# Mutating a minibinder against a Deinococcus DUF5666 protein

The surface this binder covers on its target, a DUF5666 domain-containing protein from Deinococcus, is built from beta strands and their adjoining loops. It offers a valine-rich strand with backbone available for pairing, a neighboring patch around a tryptophan, and several charged side chains. The minibinder has 83 residues.

Target sequence: MRKRTLGALAALLSSLALAFQVPETQLSLRTSYGGAVLEGRVSASRNDALTGVWAGPGRARLMRCAPLCTVVTSVPVQGLLVLSGDSAYRVALAGQFQAGQKISVTLKFQNQGVVVAQAVVSRL

Starting binder sequence: SEFAEVFGAKKKDGPDGEEVVLTKEGMRRMTLEQLAAFVRRYPDVFRNEEFREEFIEGFAKESGRSEAEVRRVIEEALREVDQ

Backbone model:
Amino acid sequence: MRKRTLGALAALLSSLALAFQVPETQLSLRTSYGGAVLEGRVSASRNDALTGVWAGPGRARLMRCAPLCTVVTSVPVQGLLVLSGDSAYRVALAGQFQAGQKISVTLKFQNQGVVVAQAVVSRL
Amino acid sequence: SEFAEVFGAKKKDGPDGEEVVLTKEGMRRMTLEQLAAFVRRYPDVFRNEEFREEFIEGFAKESGRSEAEVRRVIEEALREVDQ
Repeated sequence: MRKRTLGALAALLSSLALAFQVPETQLSLRTSYGGAVLEGRVSASRNDALTGVWAGPGRARLMRCAPLCTVVTSVPVQGLLVLSGDSAYRVALAGQFQAGQKISVTLKFQNQGVVVAQAVVSRL
Repeated sequence: SEFAEVFGAKKKDGPDGEEVVLTKEGMRRMTLEQLAAFVRRYPDVFRNEEFREEFIEGFAKESGRSEAEVRRVIEEALREVDQ
């Protein structure tokens, strides 16, 4: 009995640790002139960097805005990254996006791999 | 779900659909048939040439397979979807 209880506790702790090692996302696209801006949250249990984003046919521009925007090759993810049209780091996509459309958004991280997530296009 | 178990990745349902994470460890453990299945699941992602080329480089590096072999598997999987 006691050995099984210790084994079950160890398994639960291992499962919890594994669950916190994977990036989690909550994403939407907000339409803008000539494209869309990626909005939402990206969290990771370990520091990482977002190095690529794709939705539709093109690659997104990763930008640092302070307040003028310049294109960057990566966006740091230090626990939680919040993306918006007003955030210091922004992700812009070119193309036509229709409100209510669901689209796959592919995220590449420096260290943790590739995430394919779903996003809904919201209205401006 | 069964997709995540096959690919050594985590799947979760979000408010707008599923999220799939293909980790570097998952890439090291995947068979070529599992890679083909992943491509057939997300063909629009892999039809993007820029993403496809970057993915081939990364997957080949992590899995220890040649870029030529990885490219062949991806391109064949895409052709099967287009039939």

At the start, the binder's third strand pairs with the target, its Val20 and Leu22 making backbone hydrogen bonds to target Val116 and Val114, respectively. From the binder's fourth helix, Phe51 rests against target Trp54, Thr106 and Val114, while binder Glu50 and Glu54 form salt bridges nearby.

Every structure described here, and every gain, loss or lack of change in binding, is a computed estimate rather than a measurement. Each candidate adds one mutation to the running best, initially the starting design, and is compared with it.

## Candidate 1: E19D

Should E19D go into the affinity-maturation round?

Result: No; it is predicted to undermine binding. On the binder's third strand, Glu19 lies against target Glu24, Thr25 and Val115, hydrogen-bonding to both the side chain and backbone of Thr25. Aspartate keeps the charge but is one carbon shorter. It gains contact with target Ala117 but loses the Glu24 contact and the bond to Thr25's backbone. A new salt bridge between binder Lys10 and target Glu24 apparently does not compensate. Holding the charge closer to the paired strands may be unfavorable.

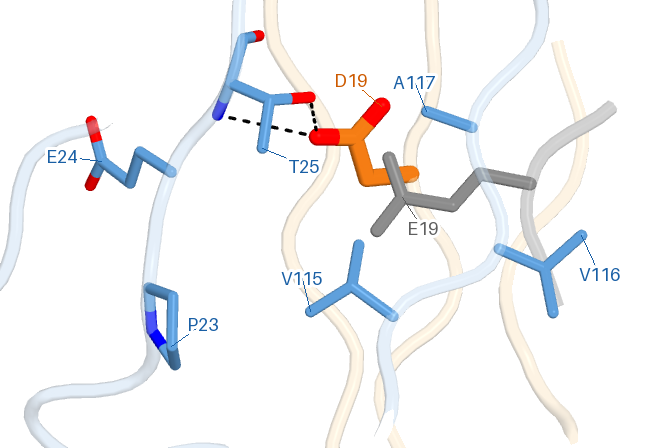
E19D near target Glu24, Thr25, Val115 and Ala117, with the old side chain gray, the new one orange and target residues blue. Here and below, any dashes link polar atoms that lie close in one sampled model; the description keeps to bonds found in a majority of the models.

## Candidate 2: T23K

How does predicted affinity change with T23K?

Result: Predicted affinity falls sharply. Thr23, on the binder's third strand, only grazes target Gln112. The longer, positively charged lysine reaches target Leu18 and Val22 and hydrogen-bonds to the Leu18 backbone. Further polar contacts appear elsewhere, so the contacts do not explain the loss. One possibility is that the strand benefits from threonine, whose branched shape favors an extended backbone.

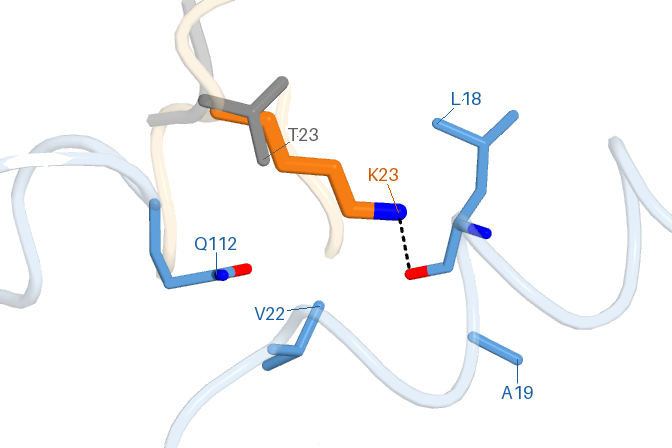
T23K with target Leu18, Val22 and Gln112.

## Candidate 3: F51V

Is the F51V variant predicted to be the better binder here?

Result: No, it is predicted to be far worse. The ring of binder Phe51 spans target Trp54, Thr106 and Val114, linking the fourth helix to a largely nonpolar patch. With valine, the binder cannot be placed reliably on the target, so its new contacts are unknown. Valine is probably too small to cover the patch, and it is also less suited to a helix.

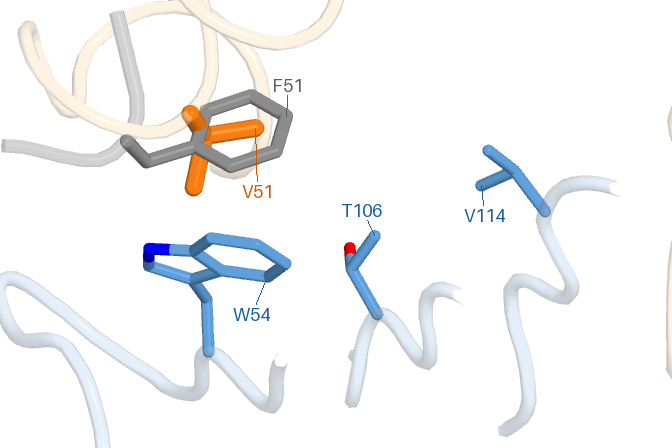
F51V with target Trp54, Thr106 and Val114.

## Candidate 4: L22F

What does L22F do to binding?

Result: It weakens predicted binding. Leucine and phenylalanine at this binder strand position make the same backbone hydrogen bond with target Val114, leaving the decline unexplained by contacts. Both are hydrophobic, but the rigid ring may fit its surroundings less comfortably.

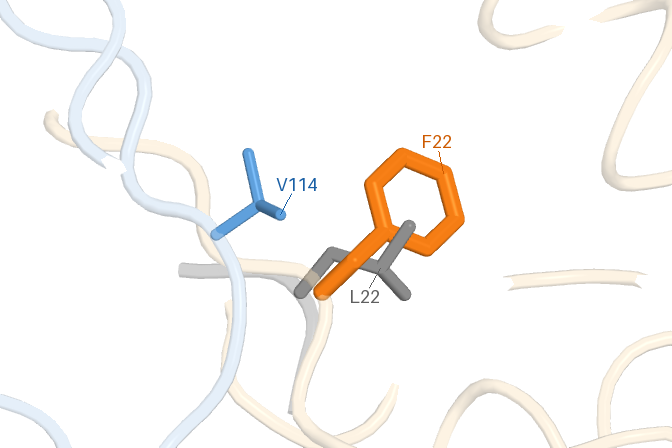
L22F beside target Val114.

## Candidate 5: N48M

Is the N48M variant expected to bind the target less well than the running best?

Result: Yes, weaker binding is predicted. Asn48, in the loop before the binder's fourth helix, hydrogen-bonds to the backbone of target Pro57. Methionine has no hydrogen-bond donor in its side chain and leans on target Trp54 instead. That nonpolar contact seems a poor exchange for a polar link to the target's loop.

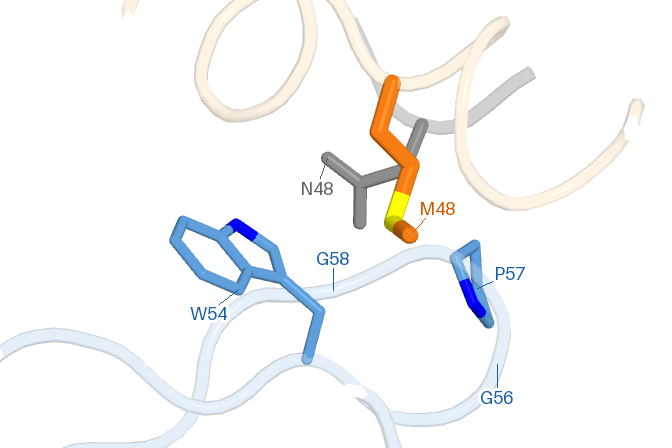
N48M with target Trp54, Gly56, Pro57 and Gly58.

## Candidate 6: D16N

Should D16N go into the affinity-maturation round?

Result: Yes; it is predicted to boost binding. In a binder loop, Asp16 only skims target Leu27, Lys102, Gln118 and Val120. Asparagine hydrogen-bonds to the backbones of Leu27 and Gln118 and settles against Gln118 and Val120, while its own backbone bonds to Lys102.

The likely reason is that an amide can donate hydrogen bonds to backbone carbonyls, which a charged carboxylate of similar size cannot. The gain comes even though binder Glu19 loses its bond to the target Thr25 backbone. D16N is carried forward in the new running best.

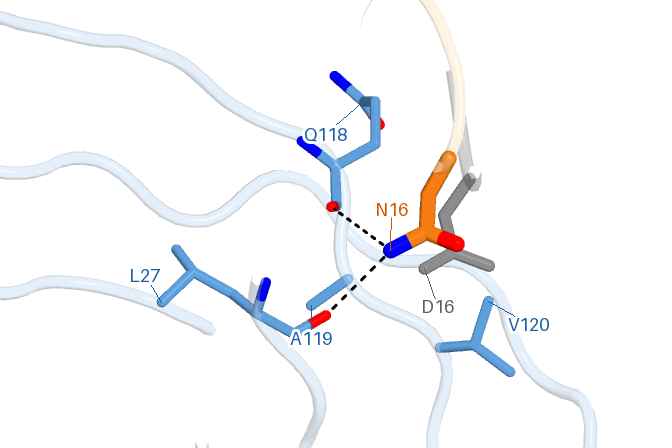
D16N with target Leu27, Gln118 and Val120.

## Candidate 7: V20F

What change in predicted affinity results from V20F?

Result: Predicted affinity falls. Phenylalanine keeps the backbone pairing that binder Val20 makes with target Val116, but other contacts change. Binder Glu19 loses its bond to target Thr25 and its contact with Val115, and binder Asn48 switches from the backbone of target Gly58 to that of Pro57. Whether these small rearrangements cause the decline is unclear.

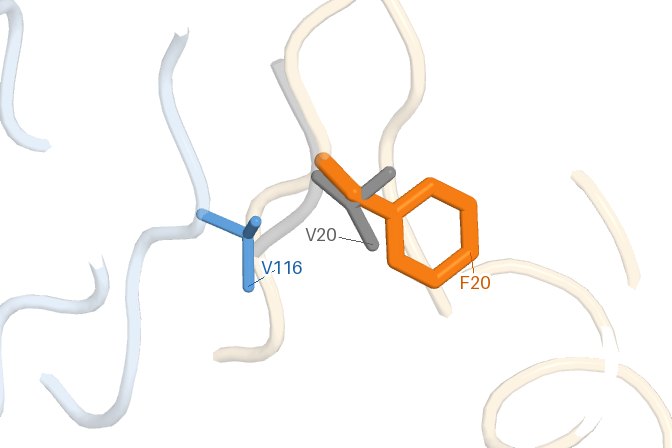
V20F beside target Val116.

## Candidate 8: L22N

Is the L22N variant predicted to be the better binder here?

Result: No, it is predicted to be much worse. The backbone bond to target Val114 survives, but binder Glu19 parts from target Val115, and binder Asn48 loses its bond to target Gly58. Replacing leucine with a polar amide may disturb hydrophobic packing that holds the binder in shape.

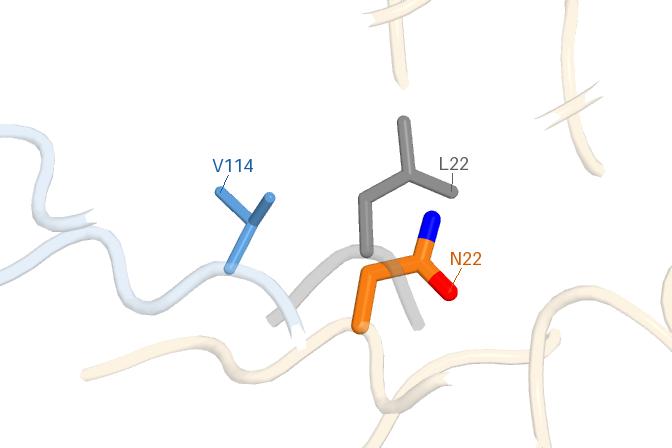
L22N beside target Val114.

## Candidate 9: E50D

What does E50D do to binding?

Result: It strengthens predicted binding. In the running best, Glu50 on the binder's fourth helix touches target Gly58 and hydrogen-bonds to the backbone of Arg59, without the salt bridge it has in the starting design. Aspartate lies against target Arg59, forms a salt bridge with it and hydrogen-bonds to target Trp54.

The shorter side chain appears to place its carboxylate where it can engage both the arginine's positive charge and the tryptophan's ring NH. E50D joins D16N in the running best.

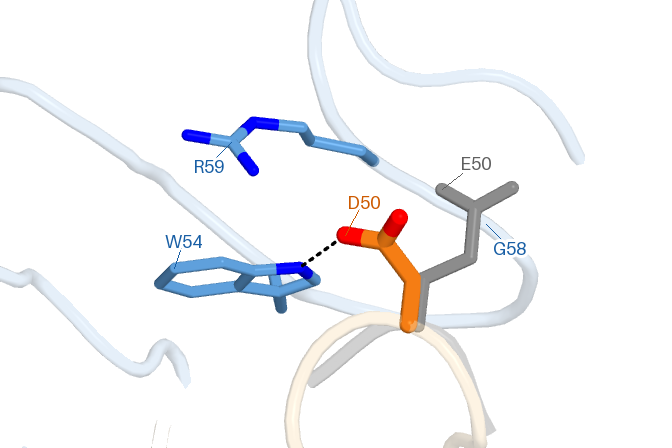
E50D with target Trp54, Gly58 and Arg59.

## Candidate 10: V20P

Is the V20P variant expected to bind less well than the running best?

Result: Yes, much weaker binding is predicted. Proline retains a backbone bond with target Val116 and adds packing there, but the binder shifts on the target. Binder Phe3, Pro15 and Asn16 lose contact with target Val22, Gln26 and Val120, respectively, while binder Lys11 meets target Glu24. Proline lacks a backbone NH and restricts backbone angles, so it probably distorts the pairing strand.

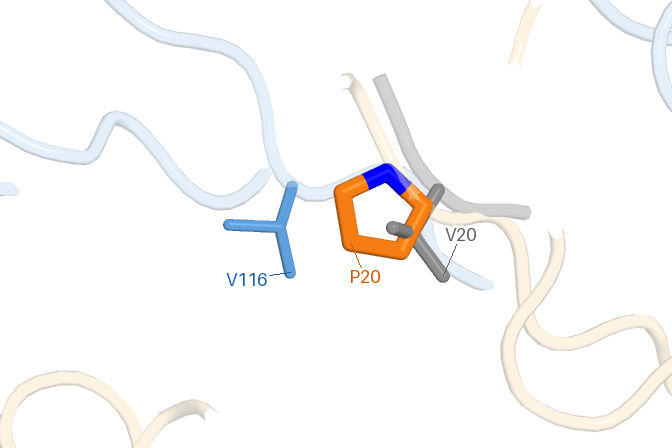
V20P beside target Val116, with the old binder laid onto the new pose.

## Candidate 11: N48Q

Should N48Q go into the affinity-maturation round?

Result: No; it is expected to undermine binding. Binder Asn48 now hydrogen-bonds to the backbones of target Gly56 and Gly58. Glutamine gives up these bonds and rests against target Trp54 and Gly58. Binder Val45 and Asp50 also shift their packing toward Trp54, and binder Glu54 stops packing against target Lys108. As with methionine, a longer side chain loses the bonds to the loop, suggesting that reach matters as well as having an amide.

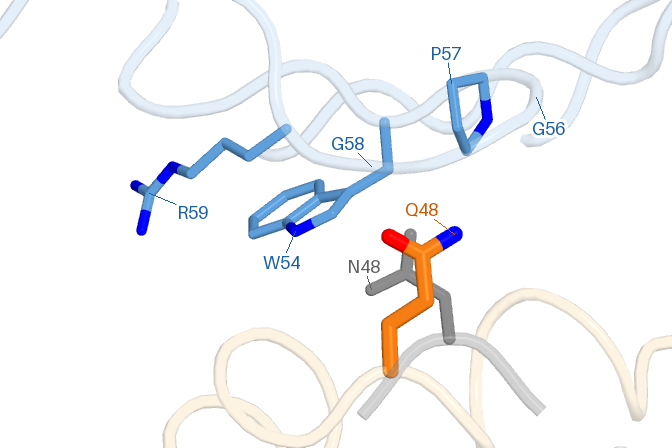
N48Q with target Trp54 and the loop from Gly56 to Arg59.

## Candidate 12: D50Q

How does predicted affinity respond to D50Q?

Result: Predicted affinity falls. Binder Asp50's salt bridge with target Arg59 and hydrogen bond to target Trp54 both disappear. Glutamine touches target Gly58 and bonds to the Arg59 backbone, as the equally long glutamate does just before E50D. This position seems to favor short reach combined with negative charge.

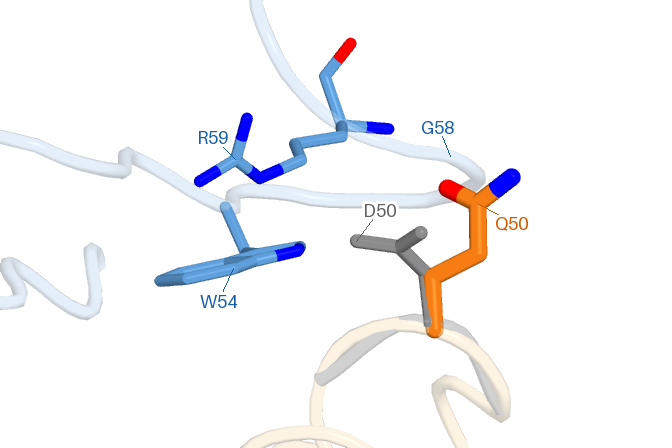
D50Q with target Trp54, Gly58 and Arg59.

## Candidate 13: E19R

Is the E19R variant predicted to be the better binder here?

Result: No, it is predicted to be worse. In the running best, binder Glu19 lies against target Val115 and Ala117. Arginine keeps these contacts and extends to target Glu24 and Thr25, yet forms no salt bridge with Glu24. Binder Phe3 also loses contact with target Val22. The bulky positive side chain may cost more to accommodate than its added packing returns.

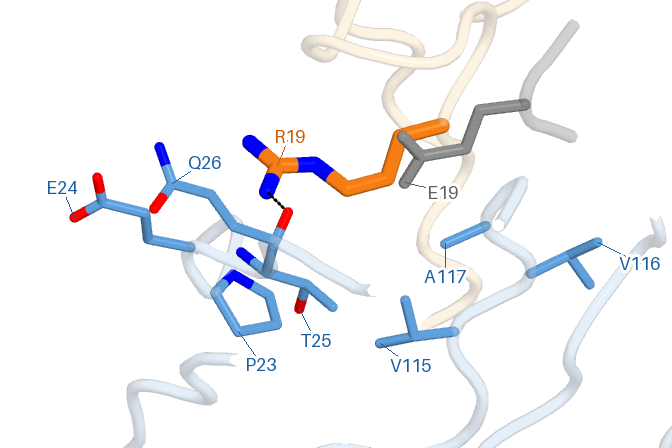
E19R with target Glu24, Thr25, Val115 and Ala117.

## Candidate 14: E19S

What does E19S do to binding?

Result: Nothing notable; predicted binding holds steady. Serine keeps binder Glu19's contact with target Ala117 and gives up the one with Val115. Neither glutamate's length nor its charge therefore seems essential, and aspartate and arginine probably bring penalties of their own. The running best keeps Glu19.

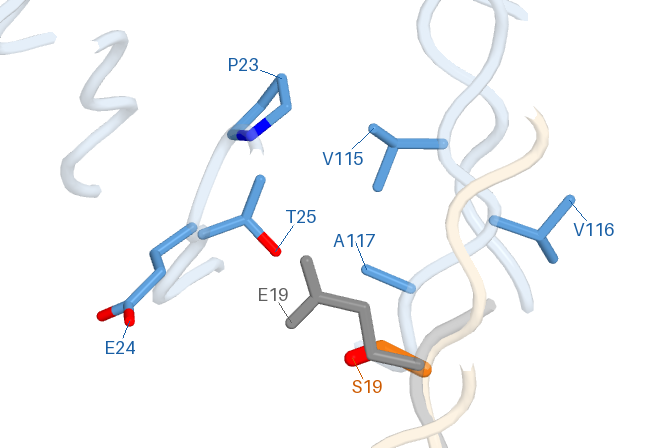
E19S with target Glu24, Thr25, Val115 and Ala117.

## Candidate 15: V20Y

Is the V20Y variant expected to bind less well than the running best?

Result: No, comparable binding is predicted. Tyrosine preserves valine's backbone pairing with target Val116, although binder Glu19 and Val45 lose contact with target Val115 and Val116, respectively. Ring size alone thus cannot account for phenylalanine's decline, and the contacts do not reveal why tyrosine fares differently. The running best keeps Val20.

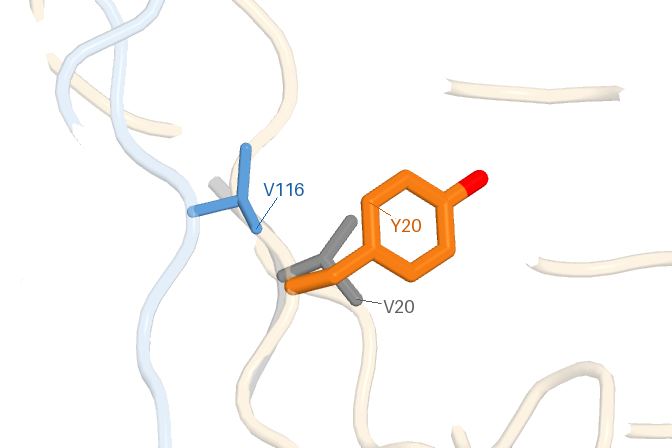
V20Y beside target Val116.

## Candidate 16: L22P

Should L22P go into the affinity-maturation round?

Result: No; it is predicted to undermine binding severely. Binder Leu22 pairs with the backbone of target Val114, whereas the proline variant yields no trustworthy arrangement of the complex. Proline removes both the backbone NH and leucine's hydrophobic reach, so it plausibly disrupts strand pairing, the binder's fold, or both.

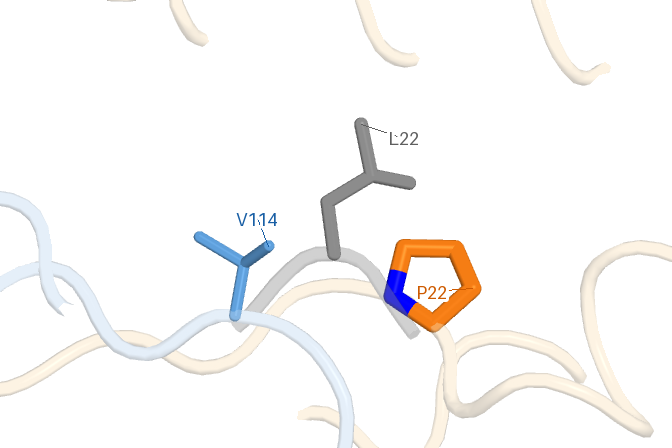
L22P beside target Val114.

## The final design

The overall best carries D16N and E50D. It is predicted to bind far better than the starting design, and its interface is modelled with confidence.

Final binder sequence: SEFAEVFGAKKKDGPNGEEVVLTKEGMRRMTLEQLAAFVRRYPDVFRNEDFREEFIEGFAKESGRSEAEVRRVIEEALREVDQ

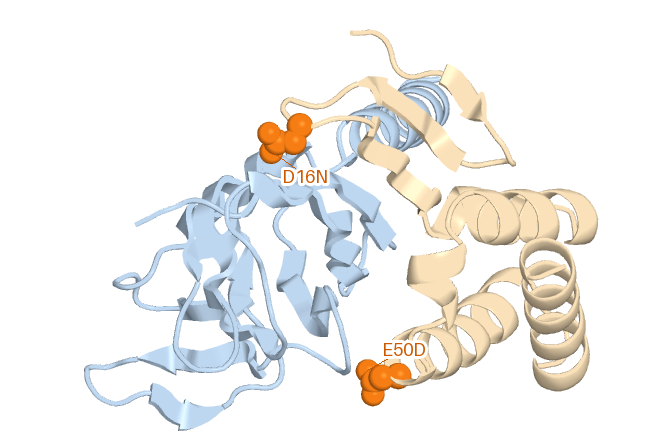
The whole final complex, with the target pale blue, the binder pale orange and the side chains changed by D16N and E50D as orange spheres.

## What this target wants from a binder

The predictions favor an undistorted binder strand whose positions 20 and 22 pair with target Val116 and Val114. Leucine is the best residue tried at binder position 22, while position 20 accepts valine or tyrosine. On the binder's fourth helix, they favor the large hydrophobic ring of Phe51 against target Trp54, Thr106 and Val114. Salt bridges from binder Lys12 to target Glu24, and from binder Glu54 to target Arg59 and Lys108, also appear in the final model, though no mutation tests them.

Around this core, the predictions reward short, well-placed polar side chains: binder Asn16 for the backbones of target Leu27 and Gln118, binder Asn48 for the target's glycine-containing loop, and binder Asp50 for target Trp54 and Arg59. Binder position 19 accepts glutamate or serine.

The binder changes most strongly disfavored are proline at 20 or 22, asparagine at 22, lysine at 23 and valine at 51. The predictions also argue against phenylalanine at 20 or 22, aspartate or arginine at 19, and the longer side chains tried at 48 and 50. Added contact alone is a poor guide here: the predicted gains come from small changes that give a polar group suitable partners on the target.